# Designing a minibinder against a Pedobacter carboxypeptidase regulatory-like domain-containing protein

This site asked a small binder to match two kinds of surface. The target, a carboxypeptidase regulatory-like domain-containing protein from Pedobacter, presented a largely hydrophobic helix with basic residues at its start, alongside polar loops and strands bearing aromatic side chains.

Target sequence: MKYTRIFLFTLLSLCLSFCSTIKDGKSTIRQGVFGRVLWLEGNFMPSPDRPQAKNETPAVRTVYIHELTKLSDAEGEAPLFAKINSSLVAKVKTNQDGYFQYKLKPGKYSIFTQEEDGKFFASLFEGDGSIASFEVKEGEVTTYHISVNYKAAY

Starting 74-residue minibinder: DNNHYPSYDEQKMREIIKIIIKEILTFILGIIARYYIEEYAKKNGIDDEELITLITFIALIIIHKILSKIIDQL

A model of the two together, with the target as the first chain:
């Protein structure tokens, strides 16, 4: 009887924390990058024969995170580079639903997925020549989703 | 080979385990805290169950916050 309120406090706290943590599509880190990799293929342009063709599937990929990379530091032609000459910071594999996350120090980064023949995919570019860039701020998680679309038709 | 960084799924499981450990430790420390709060209160002539319960609840909040900070660093 005396300890019932202590038990109810801890049980309630457990339930609230569990519900918050179990949900998919949410980061569990305090600082770094979180995202999802989707594979896009097929014809995305509507036509009388194919009014809406949508082939978006979660992708199991190895994600490569580099220090901020400019086009001058990448070999090959976008969106599939043969070699990335900037410093590798991390590589992390997505889960079966395409989710990944990685703890990172504050700073600017470039992100790639490894594809066929060991090439590196990125399709987003900044006006200053930065490739697929994002910034990590202290105590924050940056969300960066990747749509791998080099085989998609528009 | 040496590909050691935990997956998203493994990181979620680790967070769930941390939550369970934190709540178990909060419960155990809460019981210990109530024992000492009640004993000290009775030695000072305080036999008010509601006051003892209130003080214990404040202690629980403090214990839970401290454990959260410690466990979040793991």
């Amino acid at each position: 009887m005396k300890y019932t309120r202590i038990f109810l406090f801890t049980l309630l706290s457990l339930c609230l924390s569990f519900c918050s943590t179990i949900k998919d599509g949410k980061s569990t880190i305090r600082q770094g990058v979180f995202g999802r990799v989707l594979w896009l293929e097929g014809n995305f342009m509507p036509s009388p024969d194919r009014p809406q063709a949508k082939n978006e599937t979660p992708a199991v990929r190895t994600v490569y995170i580099h220090e901020l990379t400019k086009l001058s530091d990448a070999e090959g032609e976008a969106p599939l580079f043969a070699k990335i000459n900037s410093s590798l910071v991390a590589k992390v594999k997505t889960n079966q639903d395409g989710y990944f996350q990685y703890k990172l120090k504050p700073g600017k980064y470039s992100i790639f997925t490894q594809e066929e023949d060991g090439k590196f995919f990125a399709s987003l570019f900044e006006g200053d020549g930065s490739i697929a860039s994002f910034e990590v701020k202290e105590g924050e998680v940056t969300t960066y989703h990747i749509s791998v679309n080099y085989k998609a038709a528009y | 080979d040496n590909n050691h960084y935990p997956s998203y799924d493994e990181q979620k499981m680790r967070e769930i385990i941390k939550i369970i450990i934190k709540e178990i430790l909060t419960f155990i420390l809460g019981i210990i805290a109530r024992y000492y709060i009640e004993e000290y209160a009775k030695k000072n002539g305080i036999d008010d169950e509601e006051l003892i319960t209130l003080i214990t609840f404040i202690a629980l909040i403090i214990i839970h916050k401290i454990l959260s900070k410690i466990i979040d660093q793991l």

All structures and binding effects described here were predicted by computation, and none was measured in a laboratory. Each trial applied script-chosen substitutions to the template, meaning the best binder up to that point. Residues belong to the binder unless identified as the target's.

## Trial 1: p.Ile19Met, p.Arg34Gln

Combining p.Ile19Met and p.Arg34Gln in helix 1 gave a poorer predicted binder. Met19 kept isoleucine's contacts with target Ser17 and Thr21 and also reached target Leu14 and Phe18. Gln34 stayed against target Tyr3 and Ile6 and added a hydrogen bond to the target Lys2 backbone. Although Thr56 left target Ile6, the contacts did not readily explain the decline.

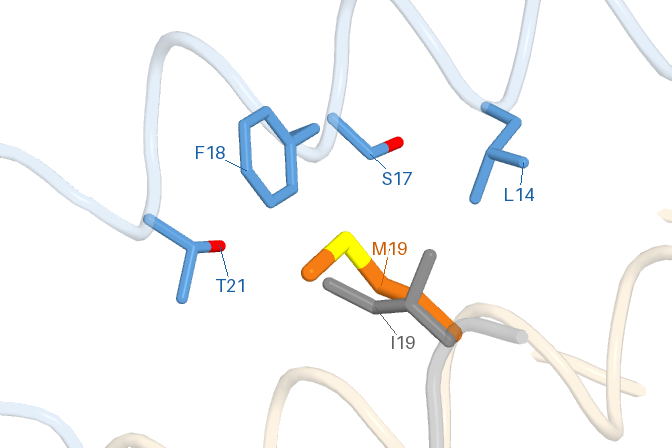
p.Ile19Met beside target Leu14, Ser17, Phe18 and Thr21, with the old side chain gray, the new one orange and target residues blue. Only one of the repeated predictions is pictured each time, with dashes for its possible hydrogen bonds; the text goes by what most predictions agree on, which may be fewer bonds.

## Trial 2: p.Asp9Glu, p.Thr26Val, p.Leu60Tyr

With p.Asp9Glu, p.Thr26Val and p.Leu60Tyr, the modelled interface deteriorated sharply, and the binder could not be placed reliably. In the template, Asp9 hydrogen-bonded to target Asn95, Thr26 touched target Thr10, and Leu60 lay against target Ile6 and Phe9. The larger side chains at 9 and 60 may have fitted poorly.

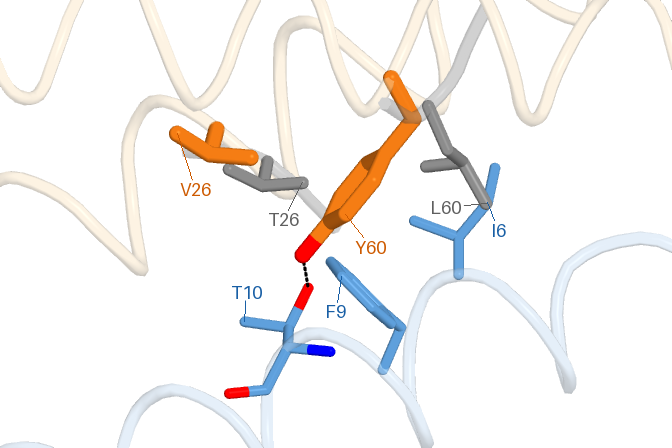
p.Leu60Tyr and p.Thr26Val with target Ile6, Phe9 and Thr10.

## Trial 3: p.Arg14Glu, p.Ile31Leu, p.Thr56Leu

The variant carrying p.Arg14Glu, p.Ile31Leu and p.Thr56Leu was predicted to bind more weakly. Position 14 had no lasting target contact with either charge. Position 31 moved from target Tyr3 to Phe7, and position 56 from target Ile6 to Tyr3. This repacking may explain why Glu38 lost its salt bridge to target Lys2.

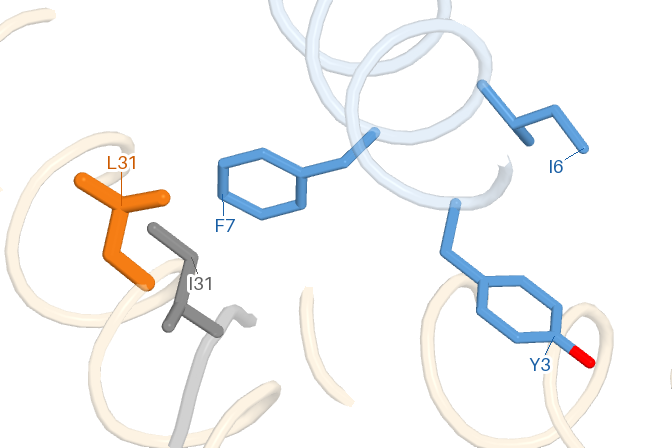
p.Ile31Leu near target Tyr3, Ile6 and Phe7.

## Trial 4: p.Tyr5Arg, p.His64Trp, p.Asp72Trp

Introducing p.Tyr5Arg, p.His64Trp and p.Asp72Trp produced a far poorer predicted binder, with no dependable binding geometry. Tyr5, in the N-terminal loop, had rested on target Val92 and Tyr102. His64 had hydrogen-bonded to target Ser13, and Asp72 had formed a salt bridge with target Arg30, which uncharged tryptophan cannot reproduce. Any of these changes could have been responsible.

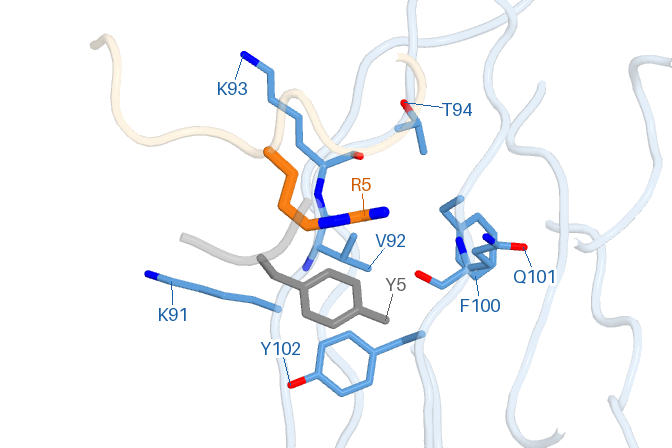
p.Tyr5Arg overlaid on the template's pose, near target Val92, Gln101 and Tyr102.

## Trial 5: p.Lys12Tyr, p.Ile16Thr, p.Arg34Asp

After p.Lys12Tyr, p.Ile16Thr and p.Arg34Asp, predicted binding was much weaker and the binder's placement uncertain. Lys12 had paired with target Asp24, Ile16 had met target Phe18, and Arg34 had covered target Tyr3 and Ile6. Removing a complementary charge while shortening side chains that faced nonpolar surface plausibly contributed.

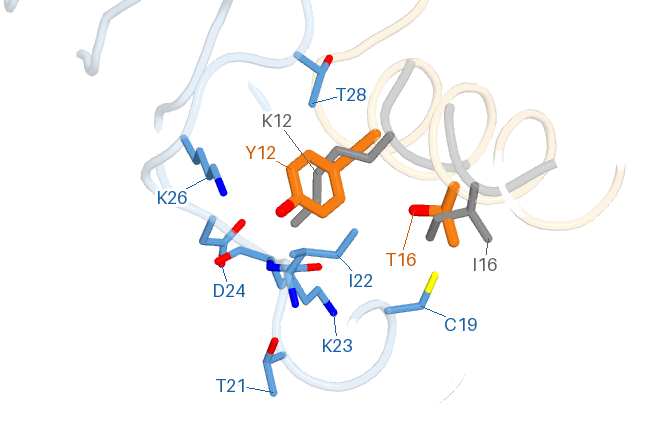
p.Lys12Tyr and p.Ile16Thr beside target Thr21, Ile22, Lys23 and Asp24.

## Trial 6: p.Ile19Asn, p.Ile20Asn, p.Ile31Trp

Under p.Ile19Asn, p.Ile20Asn and p.Ile31Trp, the modelled interface deteriorated. The binder shifted, position 19 lost target Ser17 and Thr21, and position 31 exchanged target Tyr3 for Leu8. Position 20 only grazed the target before and after. Polar asparagines probably suited the hydrophobic target helix poorly, although the bulky tryptophan could also have driven the movement.

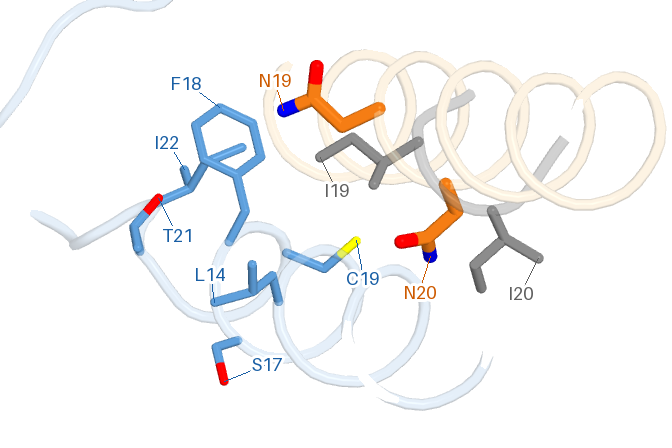
p.Ile19Asn and p.Ile20Asn with target Leu14, Ser17, Cys19 and Thr21.

## Trial 7: p.Ile16Ser, p.Phe57Glu

Combining p.Ile16Ser and p.Phe57Glu gave a better predicted binder, which became the template. Ser16 still touched target Phe18. In helix 2, position 57 traded packing against target Phe9 for a salt bridge with target Arg5. Matching the basic start of the target helix was a plausible source of the gain, though neither substitution was tested alone.

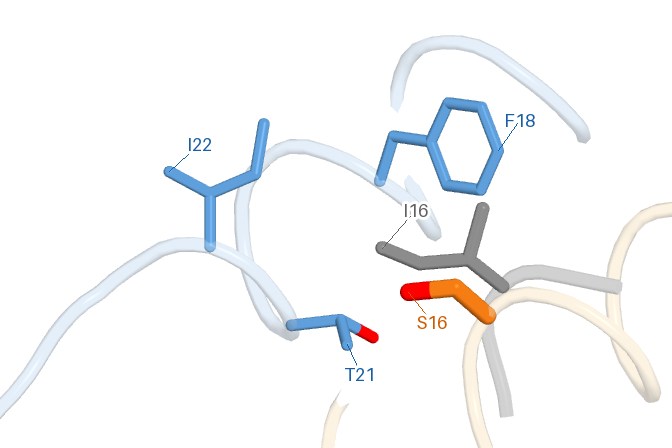
p.Ile16Ser beside target Phe18, Thr21 and Ile22.

## Trial 8: p.Ile19Thr, p.Glu23Arg

The design with p.Ile19Thr and p.Glu23Arg was predicted to bind far more weakly. The smaller Thr19 lost isoleucine's contacts with target Ser17 and Phe18. Arg23 hydrogen-bonded to target Ser17, a helical turn away from glutamate's partner, target Ser13. The binder also shifted, suggesting that the original pair helped align the helices.

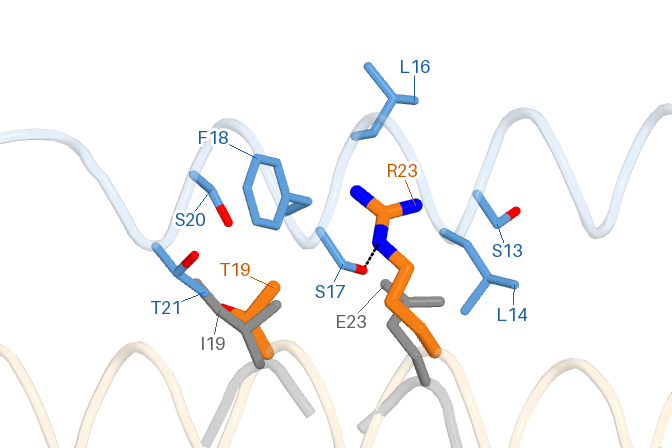
p.Glu23Arg and p.Ile19Thr near target Ser13, Leu14, Ser17 and Phe18.

## Trial 9: p.Ser7Thr, p.Glu57Leu

With p.Ser7Thr and p.Glu57Leu, the modelled interface deteriorated greatly. Thr7 only brushed target Lys93, where serine had packed, and the binder moved. Leu57 gave up the salt bridge to target Arg5 and found no stable replacement. This was consistent with a useful charge at 57, but the loop substitution could also have mattered.

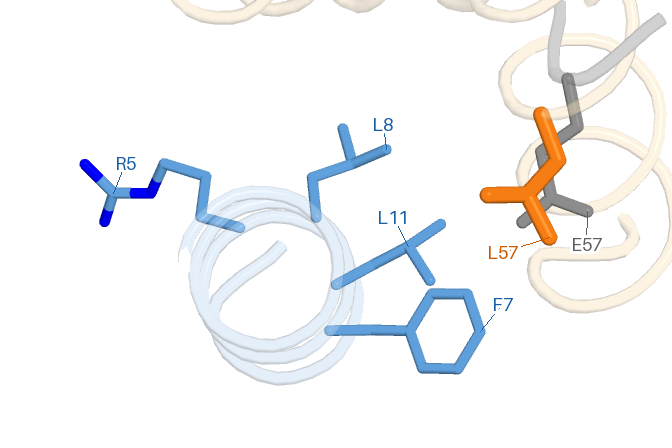
p.Glu57Leu with target Arg5, Phe7, Leu8 and Leu11.

## Trial 10: p.Ile19Val, p.Glu23Val

Together, p.Ile19Val and p.Glu23Val made a much poorer predicted binder. Both valines found partners, Val19 at target Leu14 and Ser17 and Val23 at target Thr10 and Leu14. However, target Ser13 lost its hydrogen bonds to positions 23 and 64. Packing by short, branched side chains apparently did not compensate, and valine also tends to destabilize helices.

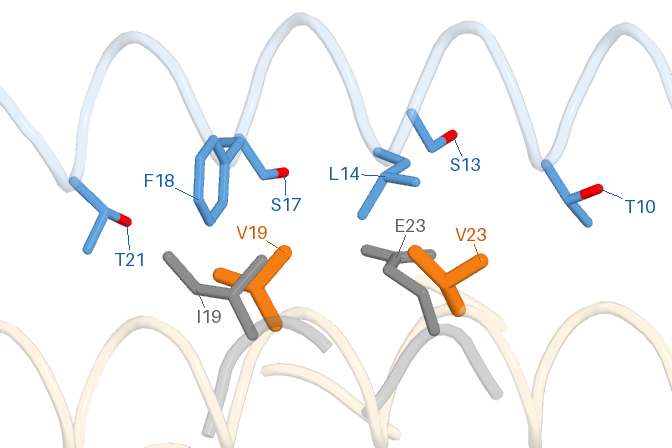
p.Ile19Val and p.Glu23Val beside target Thr10, Ser13, Leu14 and Ser17.

## Trial 11: p.Pro6Trp, p.Ser7Gln, p.Leu60Ile

The substitutions p.Pro6Trp, p.Ser7Gln and p.Leu60Ile greatly weakened predicted binding and left the complex poorly defined. Pro6 had shared a backbone hydrogen bond with target Lys93, which Ser7 also touched. Replacing the rigid proline may have loosened this loop, while isoleucine's different branching could have disturbed the fit against target Ile6 and Phe9.

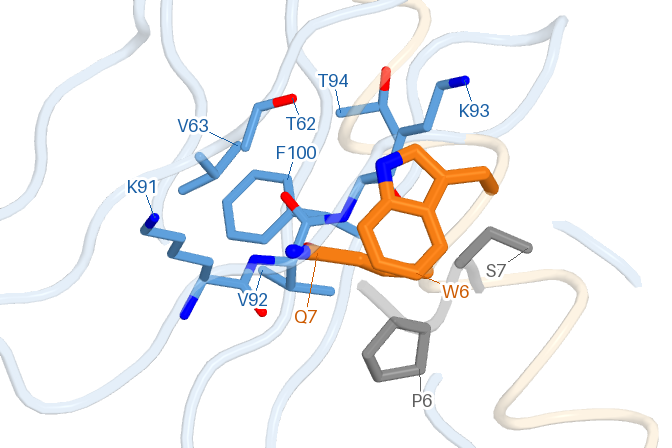
p.Pro6Trp and p.Ser7Gln overlaid on the template's pose, near target Val92, Lys93 and Thr94.

## Trial 12: p.Tyr8His, p.Glu49Asp, p.Asp72Gln

Carrying p.Tyr8His, p.Glu49Asp and p.Asp72Gln, the design was a far poorer predicted binder and had no trustworthy orientation. Tyr8 had nestled among target residues including Phe34, Tyr99 and Gln101 while hydrogen-bonding to the backbone of target Gly25 and Lys26. Histidine was perhaps too short to do both. Glu49 had been peripheral, but Gln72 removed the charge that paired with target Arg30.

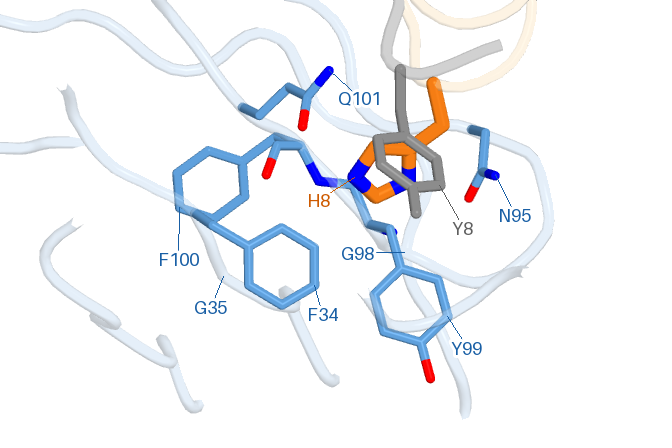
p.Tyr8His overlaid on the template's pose, among target Phe34, Tyr99 and Gln101.

## Trial 13: p.Asp9Ser, p.Glu23Leu, p.Arg34Asn

When p.Asp9Ser, p.Glu23Leu and p.Arg34Asn were combined, the modelled interface deteriorated severely, leaving no reliable arrangement. The original residues had hydrogen-bonded to target Asn95, target Ser13 and the target Lys2 backbone, respectively. Disturbing polar contacts along the whole of helix 1 may have left little to position it.

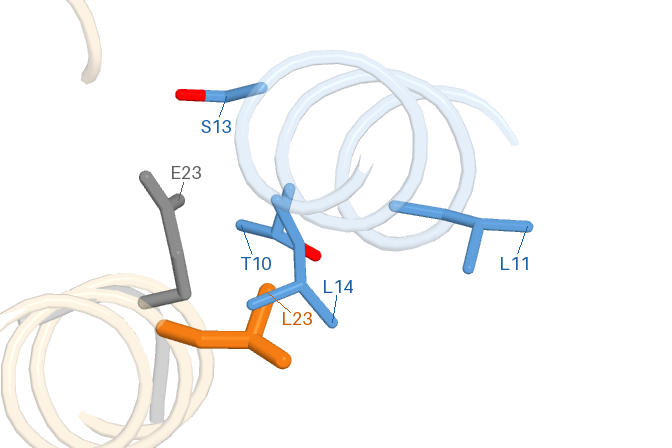
p.Glu23Leu overlaid on the template's pose, beside target Thr10, Ser13 and Leu14.

## Trial 14: p.Asn2Ser, p.Ser16Ile, p.Thr26Ala

The variant carrying p.Asn2Ser, p.Ser16Ile and p.Thr26Ala was predicted to bind more tightly and became the template. The restored Ile16 reached target Thr21 as well as Phe18, plausibly burying more surface than serine had. Ala26 only skimmed target Thr10, where threonine had packed, and position 2 remained without a steady partner. Tyr5 also regained a hydrogen bond to the target Lys103 backbone, lost in trial 7. The individual contributions could not be separated.

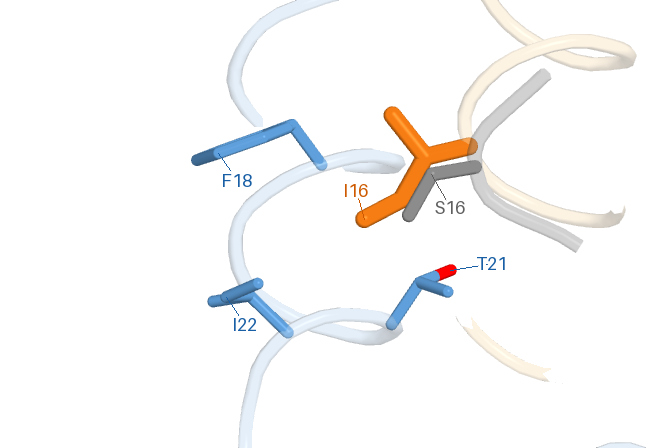
p.Ser16Ile with target Phe18, Thr21 and Ile22.

## Trial 15: p.Asp9Tyr, p.Phe27Leu

Pairing p.Asp9Tyr with p.Phe27Leu yielded a much poorer predicted binder. Position 9 lost its hydrogen bond to target Asn95, and Leu27 met target Thr10 instead of Ile6 and Phe7. The binder shifted, pulling Tyr5 off target Tyr102. Leucine may have been too small to span the hydrophobic patch, or tyrosine too large for aspartate's place.

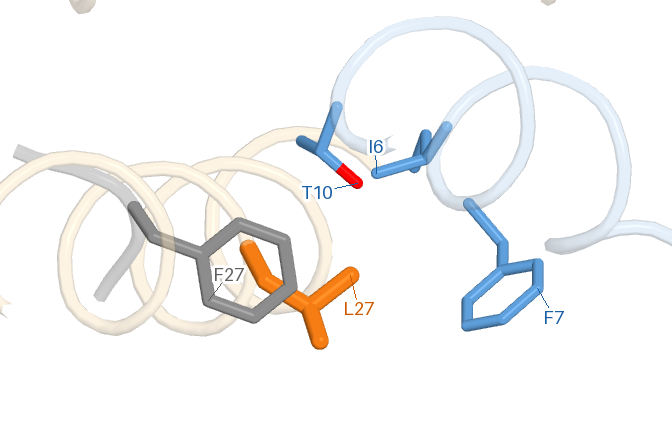
p.Phe27Leu near target Ile6, Phe7 and Thr10.

## Trial 16: p.Glu15Asp, p.Ile16His, p.Glu38Asp

With p.Glu15Asp, p.Ile16His and p.Glu38Asp, the design was predicted to bind far more weakly. The shorter Asp15 scarcely reached target Thr28, and Lys12 stopped packing against target Ile22. Yet His16 kept target Phe18 and hydrogen-bonded to target Thr21, while Asp38 retained the salt bridge to target Lys2. These modest changes did not explain so large a decline.

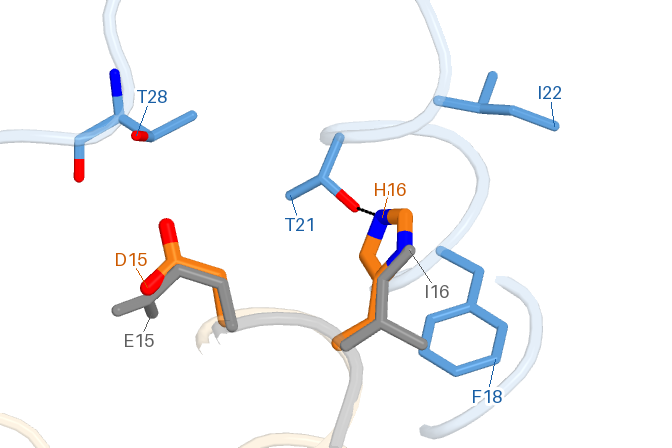
p.Ile16His and p.Glu15Asp beside target Phe18, Thr21, Ile22 and Thr28.

## Trial 17: p.Arg34Glu, p.Leu60Tyr

Following p.Arg34Glu and p.Leu60Tyr, the modelled interface deteriorated sharply. Glu34 lost arginine's hydrogen bond to the target Lys2 backbone and its contact with target Ile6. Tyr60 kept target Ile6 and Phe9 and added hydrogen bonding to target Thr10, but Thr53, Thr56 and Ile61 all lost packing. The larger ring may have held these helix 2 neighbours away from the target.

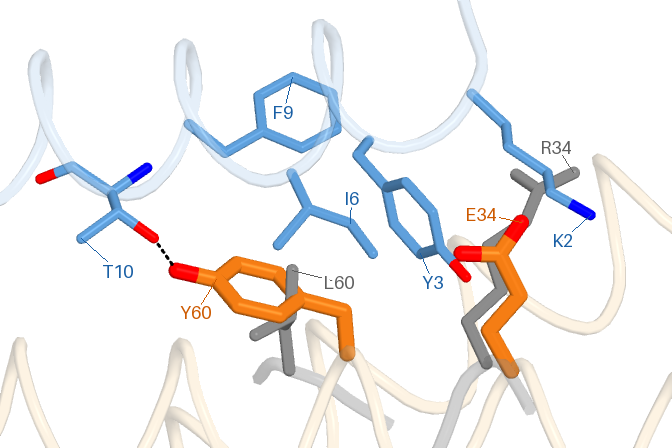
p.Arg34Glu and p.Leu60Tyr with target Lys2, Tyr3, Ile6, Phe9 and Thr10.

## The final design

The best design came from trial 14 and was a far better predicted binder than the start, with a confidently modelled interface. It carried p.Asn2Ser, p.Thr26Ala and p.Phe57Glu, position 16 having returned to isoleucine.

Final sequence: DSNHYPSYDEQKMREIIKIIIKEILAFILGIIARYYIEEYAKKNGIDDEELITLITEIALIIIHKILSKIIDQL

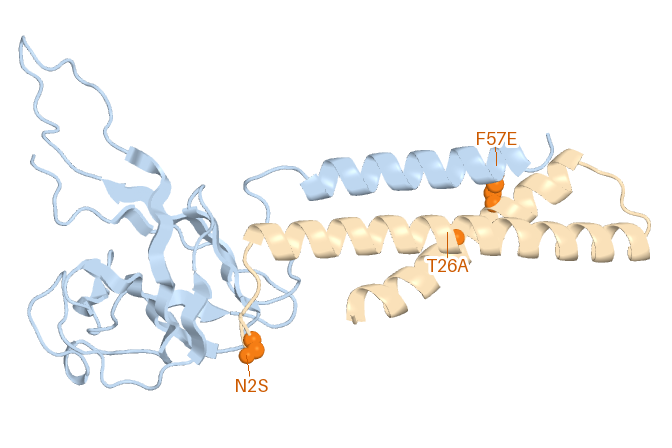
The final complex, with the target pale blue, the binder pale orange and side chains differing from the start as orange spheres.

## What the target wanted from a binder

Because substitutions always came in groups, these preferences remained inferences. Along the target helix, the predictions favored hydrophobic packing from Ile16, Ile19, Phe27, Ile31 and Leu60, with Glu23 hydrogen-bonding to target Ser13. At its basic end, they favored acids at 38 and 57, facing target Lys2 and Arg5, and Arg34 for both packing and a backbone hydrogen bond. Against the target's loops and strands, they favored aromatic Tyr5 and Tyr8, Asp9 beside target Asn95, and a positive Lys12 opposite target Asp24.

The predictions argued against smaller or polar residues at 19, tyrosine at 60, and replacing Asp9, Glu23 or Arg34. Overall, they favored adding a complementary charge while preserving the hydrophobic fit between the helices.